The site on this Streptomyces helicase-associated domain-containing protein poses a problem of mixed chemistry. A helix presents small alanines among long polar and charged side chains, then runs into a loop with exposed backbone groups. An antibody Fv has to cover the nonpolar patches while satisfying the polar groups from which it displaces water.

The target sequence is: MQVCRRWETHLATARQFHAREGHLQPSRKHIEIVNGEEIKLGTFLDNTRRRATKLSAERRDALNTLDMHW

The starting Fv is: VH: EVQLVESGGGVVQPGGSLRLSCAASGFTLSSDPMHWVRQAPGKGLEWVSVISAEDGRTYYADSVKGRFSISRDDSKNSLYLQMNSLRTEDTALYYCAKLDIYFNPSTFDVYIMMDVWGQGTTVTVSS VL: QSVLTQPPSASGTPGQRVTISCSGSSSNIGYNDVNWYQQLPGTAPKLLIYSNNKRASGVPDRFSGSKSGTSASLAISGLQSEDEADYYCAAFDRGNKTVFGGGTKLTVL

Predicted structure:
């Protein structure tokens, strides 16, 4: 059984990447290291784009502040 | 010990050019975003430019866009600011600063701060 | 003109509490944490407060920060003469920019 990632973990991962690289356009297969843990940030962003219409306004706004490209 | 030392400041005429340098020690400069921040005499801090860590993307304040170019040389562990078409309003003390990014594993918070500053190098643009 | 608005000056006597405000917008303070920098006369800025309310290493607990909406505040209790300095708020803004307040000159009377 795969372990599901909490939204807060993925948002923090996106924030770390954005602060370091100045954008939120990692490769689709990009893995970000957070506290020694591998987080599939590229996959998370791709999945979020596919499901954008189901995303709350709050979560969409949080990603937009990180320069999310939909 | 993490340190930043700026150099290359001086007196130039309007329309002139100058290149500032910032030598880093105690860390690998390309591992963290690096900033230039300036302070005109008797005035406040004004952000100038940033270069991102791995990808090397660059961003500029509107007041310098098109005239200034930030870059780095990883082999020398050094940051640069090329300043062209200088104006009297560019007169300032120029600092380089390192951005620190810290992940708190207990809360999942990400803290972002300029934690290391150099002492600055003075640029005077005057006829 | 600074993107973040601070009062240009503040003052107090030793032992008093003073506050310094910082006003921004949704594109900076509204979505991003606020840092505060102290600049003693003739020196480089030094990180004082990060993540809205956390003290940098070595900063006395009489310094505190807070954020509400698009505004932030730095408070200094038990004011001391060595607190006389310039204070700047800062935050990330849209477009990968960092923005600073105009600075507040604190005078200890």
């Amino acid at each position: 059984m795969q372990v599901c990632r909490r939204w807060e973990t993925h948002l923090a991962t996106a924030r770390q990447f954005h602060a370091r690289e100045g954008h939120l356009q990692p490769s689709r297969k990009h893995i970000e290291i957070v506290n020694g843990e591998e987080i599939k940030l590229g996959t998370f962003l791709d999945n979020t784009r596919r499901r954008a219409t189901k995303l709350s306004a709050e979560r969409r706004d949080a990603l937009n502040t990180l320069d999310m490209h939909w | 010990e993490v340190q930043l030392v700026e150099s290359g400041g001086g007196v130039v005429q309007p329309g002139g050019s100058l290149r500032l340098s910032c030598a880093a020690s105690g860390f690998t400069l390309s591992s963290d975003p690096m900033h230039w921040v300036r302070q005109a005499p008797g005035k406040g801090l004004e952000w100038v430019s940033v270069i991102s860590a791995e990808d090397g993307r660059t961003y500029y304040a509107d007041s310098v866009k098109g005239r200034f170019s930030i870059s780095r040389d990883d082999s020398k562990n050094s940051l640069y600011l090329q300043m062209n078409s200088l104006r009297t309003e560019d007169t300032a003390l120029y600092y380089c600063a390192k951005l620190d990014i810290y992940f708190n594993p207990s809360t999942f918070d990400v803290y972002i701060m300029m934690d290391v500053w150099g002492q600055g190098t003075t640029v005077t643009v005057s006829s | 003109q600074s993107v973040l608005t601070q009062p240009p000056s503040a003052s107090g006597t030793p032992g008093q509490r003073v506050t310094i405000s910082c006003s921004g917008s949704s594109s900076n303070i509204g979505y991003n944490d606020v840092n505060w920098y102290q600049q003693l006369p003739g020196t480089a800025p030094k990180l004082l407060i990060y993540s809205n309310n956390k003290r940098a290493s070595g900063v006395p607990d009489r310094f505190s920060g807070s954020k509400s909406g698009t505004s932030a505040s730095l408070a200094i209790s038990g004011l001391q003469s060595e607190d006389e300095a310039d204070y700047y708020c800062a935050a990330f803004d849209r477009g990968n920019k960092t923005v600073f307040g105009g600075g507040t000159k604190l005078t200890v009377l």

All structures and binding effects here are computed, and none has been measured in the laboratory. Numbering is sequential along each chain. Antibody residues are marked heavy-chain or light-chain, and unmarked residues belong to the target. Each candidate is made from, and compared with, the best design so far, called the template.

The first candidate carries heavy-chain F103P in CDR-H3, where the phenylalanine rests against Ala12, Val34 and Asn35. It behaves in the model as a severely compromised binder. No reliable pose emerges. Proline probably cannot span that patch, and it also constrains the loop backbone.

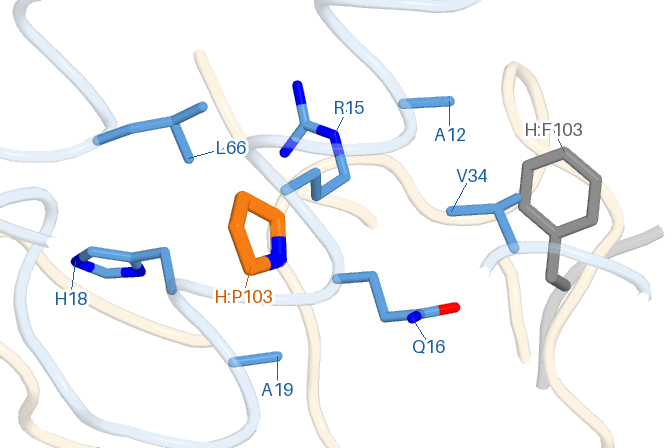
Heavy-chain F103P is overlaid on the template's pose near Ala12, Gln16 and Val34, with the old side chain gray, the new one orange and target residues blue. Throughout, dashed lines are the polar contacts of just the one model drawn; the discussion ignores those that don't recur across predictions.

Heavy-chain Y59R replaces a CDR-H2 tyrosine that lies on Gly22 and hydrogen-bonds to its backbone. The variant is predicted to bind about equally well. Arginine keeps the bond without the packing, and light-chain Tyr31 gains a bond to the Thr65 backbone. The ring seems dispensable in this setting.

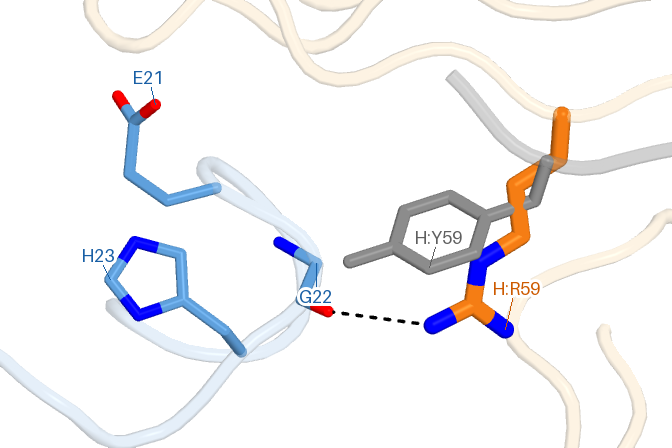
Heavy-chain Y59R is shown beside Glu21, Gly22 and His23.

Nearby, heavy-chain R57E reverses the charge of a residue that leans on His23. The mutation greatly weakens predicted binding. The complex cannot be placed with confidence. Heavy-chain Glu54 and Asp55 already sit close to Glu21, so another carboxylate may overload an acidic neighborhood.

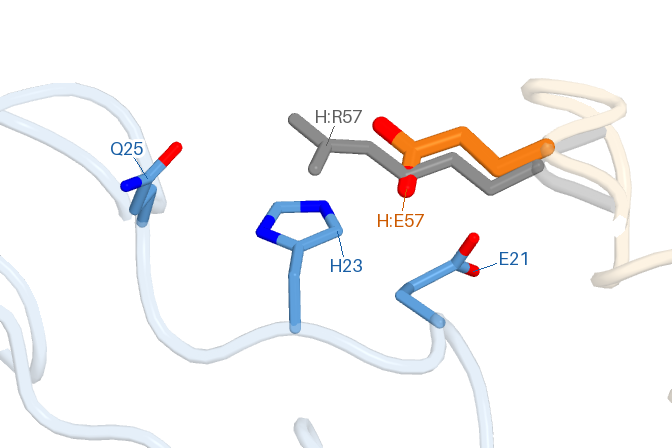
Heavy-chain R57E is overlaid on the template's pose near Glu21, His23 and Gln25.

Heavy-chain E54D shortens one of those acids, whose backbone hydrogen-bonds to Glu21. In silico, it looks like a major downgrade. There is no dependable pose to inspect, and the original contacts do not explain so large an effect. Possibly the shorter side chain holds its charge too near the loop backbone and Glu21.

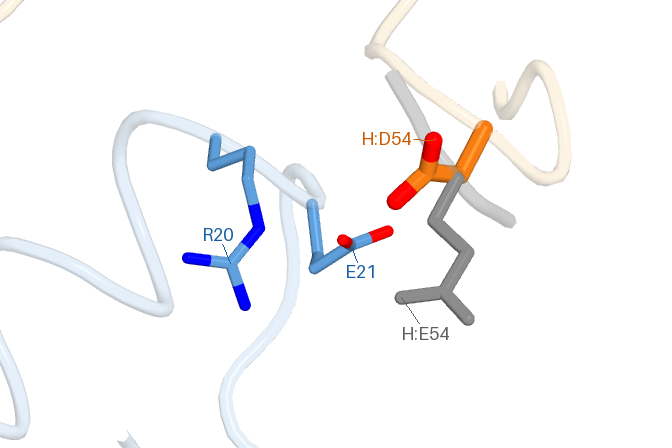
Heavy-chain E54D is shown with Arg20 and Glu21.

The next candidate pairs heavy-chain L99Q with light-chain Y31R. The CDR-H3 leucine only grazes Ala19, while the CDR-L1 tyrosine hydrogen-bonds to Asp61 and packs against it and Thr65. The pair behaves as an improved binder in the model and becomes the template. The glutamine bonds to the Ala19 backbone, and the arginine retains only the Thr65 packing. Heavy-chain Ile101 loses Gln16, and light-chain Asn96 loses its bond to His18. Satisfying a backbone group could plausibly help, but neither mutation can be credited alone.

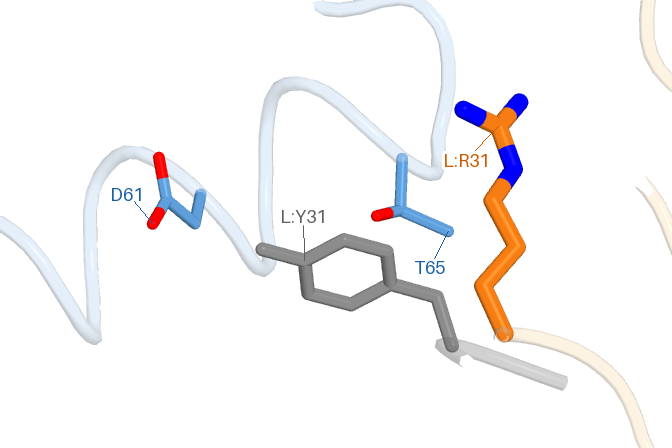
Light-chain Y31R is shown with Asp61 and Thr65.

Heavy-chain G56S and I101L come together, changing a glycine at the fringe of Glu21 and a CDR-H3 isoleucine that covers Ala19 and Arg20. Predicted binding is about the same. The serine stays peripheral, the leucine packs against Gln16 instead, and light-chain Arg31 leaves Thr65. The result may be an even trade of contacts.

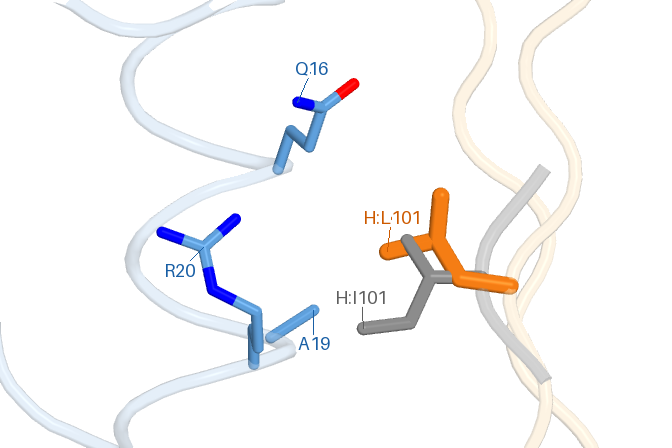
Heavy-chain I101L is shown among Gln16, Ala19 and Arg20.

Heavy-chain I101V trims a methyl group from that same isoleucine over Ala19 and Arg20. This weakens modelled binding. Valine touches Gln16 and Ala19 but no longer Arg20. Since leucine also gave up Arg20, the smaller nonpolar volume may matter more than that particular contact.

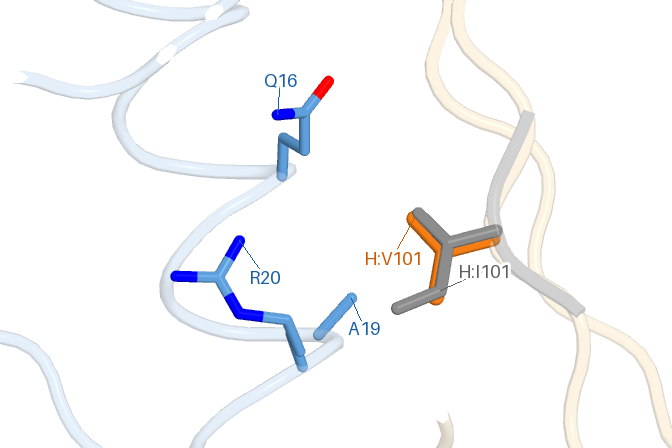
Heavy-chain I101V is shown against Gln16, Ala19 and Arg20.

Heavy-chain I101M revisits the position alongside heavy-chain P105S, which replaces a proline resting on Asn35. The calculation makes this a downgrade. Methionine packs only against Gln16, while serine keeps the Asn35 contact. Either a more flexible side chain or a loop loosened by losing proline could be responsible.

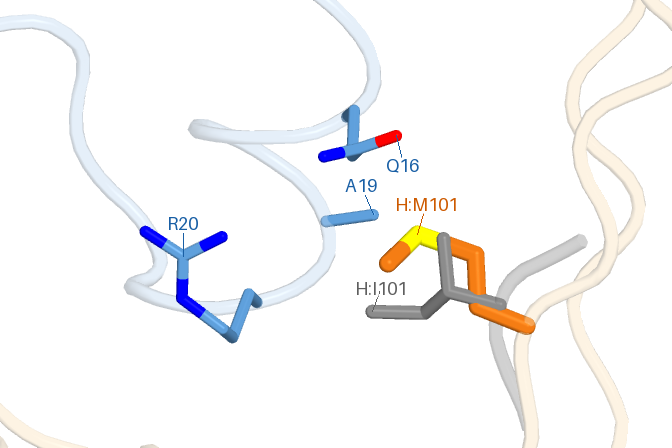
Heavy-chain I101M is shown near Gln16, Ala19 and Arg20.

Heavy-chain S52A and F103Q alter a CDR-H2 serine that touches Glu21 and bonds to its backbone, and the phenylalanine on Ala12, Val34 and Asn35. The candidate behaves as a compromised binder in the prediction. Alanine keeps the packing but loses the bond. Glutamine holds Ala12 and bonds to Gln16, yet abandons Val34 and Asn35. Heavy-chain Pro105 also leaves Asn35, while heavy-chain Glu54 gains packing on Glu21. The new contacts apparently fail to repay the combined losses.

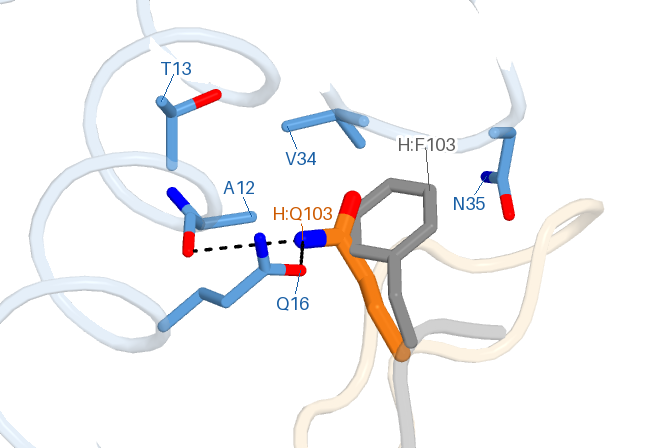
Heavy-chain F103Q is shown with Ala12, Gln16, Val34 and Asn35.

Heavy-chain S52G removes that serine's side chain from Glu21 altogether, while heavy-chain R57K changes the arginine on His23. The variant is expected to bind less well. Lysine preserves the His23 packing, but glycine only brushes Arg20 and Glu21, and light-chain Asn96 loses its bond to the Gly22 backbone. Suspicion again falls on the missing hydroxyl, although the lysine may share responsibility.

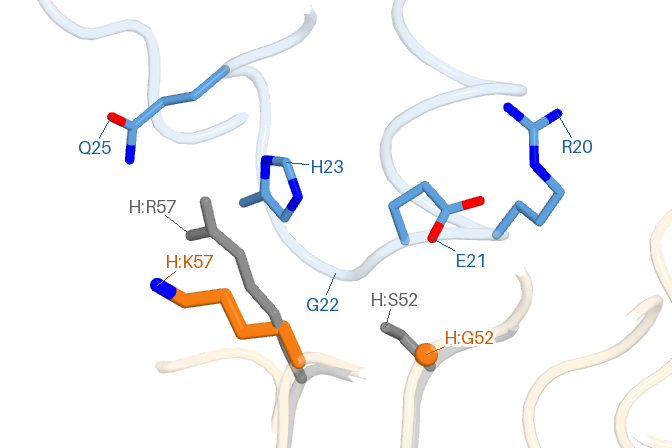
Heavy-chain S52G and R57K are shown along Arg20, Glu21, Gly22 and His23.

Heavy-chain A53S and V110I enlarge two residues. The alanine packs on Arg20 and shares a backbone-to-backbone hydrogen bond with it, and the valine sits on Ala12 and Arg15. Together they weaken predicted binding. Serine keeps the alanine's contacts and adds a bond to Glu21, and heavy-chain Arg57 gains one to His23. However, isoleucine trades Ala12 for Gln16, and heavy-chain Phe108 loses contact with Thr9. Disturbed packing along the helix may outweigh the extra bonds.

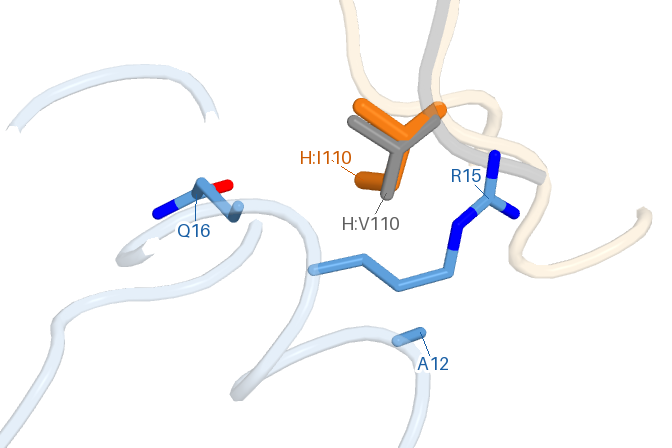
Heavy-chain V110I is shown with Ala12, Arg15 and Gln16.

Heavy-chain I101W puts an indole where isoleucine meets Ala19 and Arg20. Computationally, it looks like a severe downgrade. No convincing pose is found, probably because the rigid ring is too bulky to fit against the helix.

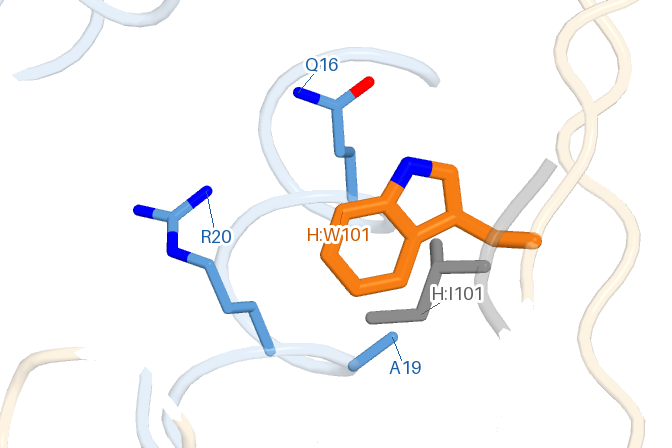
Heavy-chain I101W is shown near Gln16, Ala19 and Arg20.

Heavy-chain E54R reverses the charge of the glutamate whose backbone bonds to Glu21. It behaves in the model as the template's equal. The backbone bond survives and arginine packs on Glu21, but it now sits near the like charge of Arg20. One repulsion seems to replace another. Given the aspartate result, side-chain length may count for more here than charge.

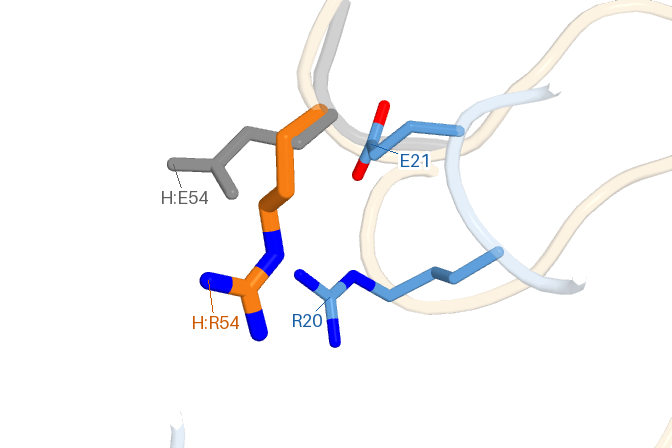
Heavy-chain E54R is shown beside Arg20 and Glu21.

Heavy-chain S52K places a long amine where serine bonds to the Glu21 backbone. The variant is predicted to bind about as well as the template. Lysine bonds to the Ala19 backbone and lies along Arg20, Glu21 and Gly22, while heavy-chain Asp55 and Tyr59 lose their packing on Glu21 and Gly22, respectively. Unlike alanine or glycine, it still offers the target backbone a hydrogen bond, which may be what this position needs.

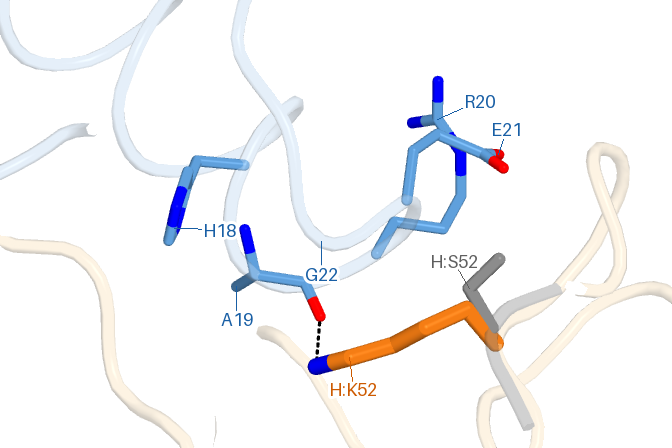
Heavy-chain S52K is shown along the stretch from His18 to Gly22.

Light-chain F92R changes a CDR-L3 phenylalanine with no consistent target contact. It strengthens predicted binding and is carried into the template. The arginine itself only skims His18 and Ala19. Elsewhere, heavy-chain Arg57 bonds to His23, heavy-chain Tyr59 bonds to the Glu21 backbone and heavy-chain Val110 reaches Gln16, although light-chain Asn96 loses its Gly22 backbone bond. The benefit may be indirect, through a small reseating of the Fv.

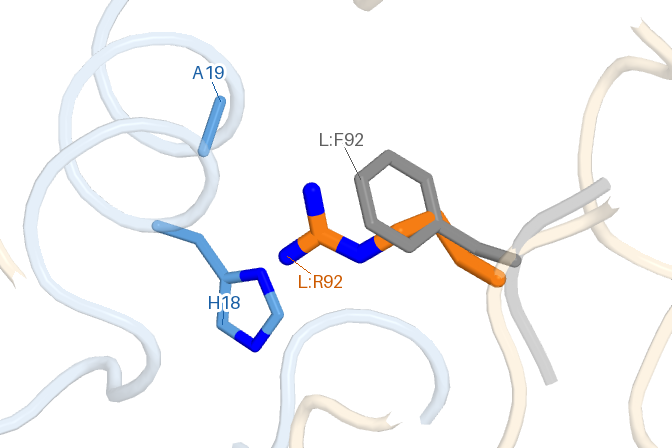
Light-chain F92R is shown near His18 and Ala19.

Heavy-chain D55E lengthens an aspartate that hydrogen-bonds to His23 and, despite their like charges, packs against Glu21 and bonds to it through its own backbone. In silico, this looks like an upgrade, and it becomes the template. Glutamate keeps all those contacts and adds packing on His23. The extra methylene probably lets it lie along the imidazole without sacrificing the hydrogen bond.

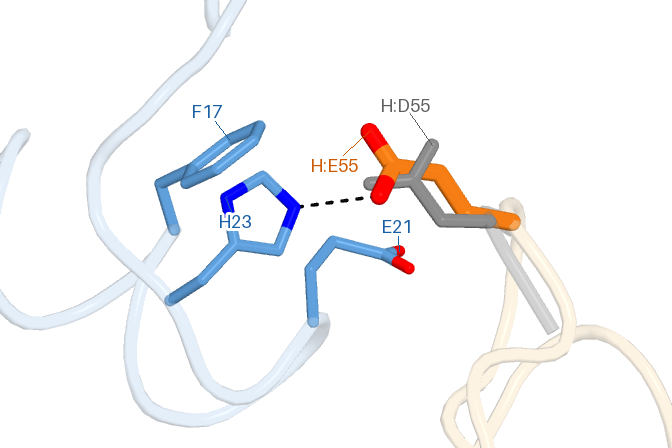
Heavy-chain D55E is shown with Phe17, Glu21 and His23.

Heavy-chain P105N and F108L change a proline that now scarcely reaches Asn35 and a phenylalanine resting on Glu8 and Ala12. The pair behaves as an equivalent binder in the calculation. Asparagine packs against Asn35 and bonds to it, but leucine keeps only Glu8, and heavy-chain Phe103 loses Asn35. The polar gain and the packing losses seem to cancel.

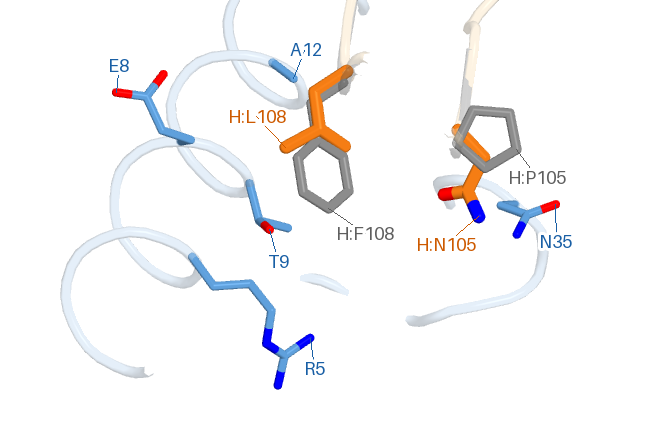
Heavy-chain P105N and F108L are shown near Glu8, Thr9, Ala12 and Asn35.

Heavy-chain Y59R returns together with heavy-chain F103M. The tyrosine now covers Gly22 and bonds to the backbone of both Glu21 and Gly22, while the phenylalanine still spans Ala12, Val34 and Asn35. Predicted binding is worse. Arginine makes only glancing contact with Gly22, and methionine exchanges Asn35 for Gln16. Heavy-chain Glu54 also loses the packing and salt bridge it has acquired with Arg20. The earlier tolerance of Y59R does not single out methionine, because the tyrosine has more to lose in this template.

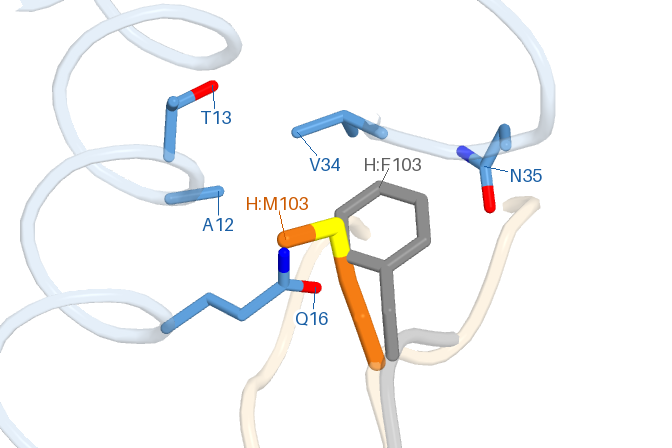
Heavy-chain F103M is shown with Ala12, Gln16, Val34 and Asn35.

The best design overall carries heavy-chain D55E and L99Q with light-chain Y31R and F92R. Its predicted binding is far better than that of the starting Fv, and its interface is modelled with confidence. Light-chain Arg31 now also bonds to the Thr65 backbone and forms a salt bridge with Asp67.

Its sequence is: VH: EVQLVESGGGVVQPGGSLRLSCAASGFTLSSDPMHWVRQAPGKGLEWVSVISAEEGRTYYADSVKGRFSISRDDSKNSLYLQMNSLRTEDTALYYCAKQDIYFNPSTFDVYIMMDVWGQGTTVTVSS VL: QSVLTQPPSASGTPGQRVTISCSGSSSNIGRNDVNWYQQLPGTAPKLLIYSNNKRASGVPDRFSGSKSGTSASLAISGLQSEDEADYYCAARDRGNKTVFGGGTKLTVL

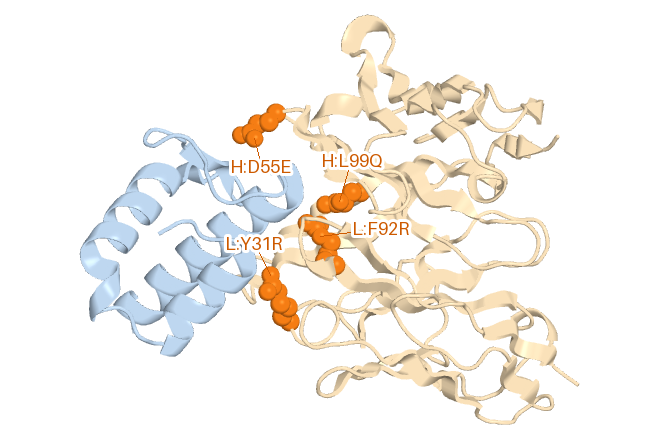
The whole final complex shows the target in pale blue and the Fv in pale orange, with side chains that differ from the start as orange spheres.

On this target, the predictions favor hydrogen bonds to the exposed backbone from Ala19 to Gly22, supplied by heavy-chain Gln99, Ala53 and Tyr59, with a donor such as serine at heavy-chain 52. Around Arg20, Glu21 and His23 they favor long side chains in CDR-H2: glutamate or arginine at 54, glutamate at 55 and arginine at 57. Along the helix they favor closely fitted nonpolar residues in CDR-H3, with isoleucine at 101 over Ala19 and Arg20, phenylalanine at 103 between Ala12 and Val34, and valine at 110, although the evidence for valine comes from a paired mutation. In the light chain, arginine is favored at 92 and fits at 31 beside Asp67.

The predictions argue most strongly against aspartate at heavy-chain 54, glutamate at 57, tryptophan at 101 and proline at 103. They also discourage shrinking heavy-chain 101 to valine, and suggest that a new hydrogen bond seldom yields a net gain when it costs packing against the helix.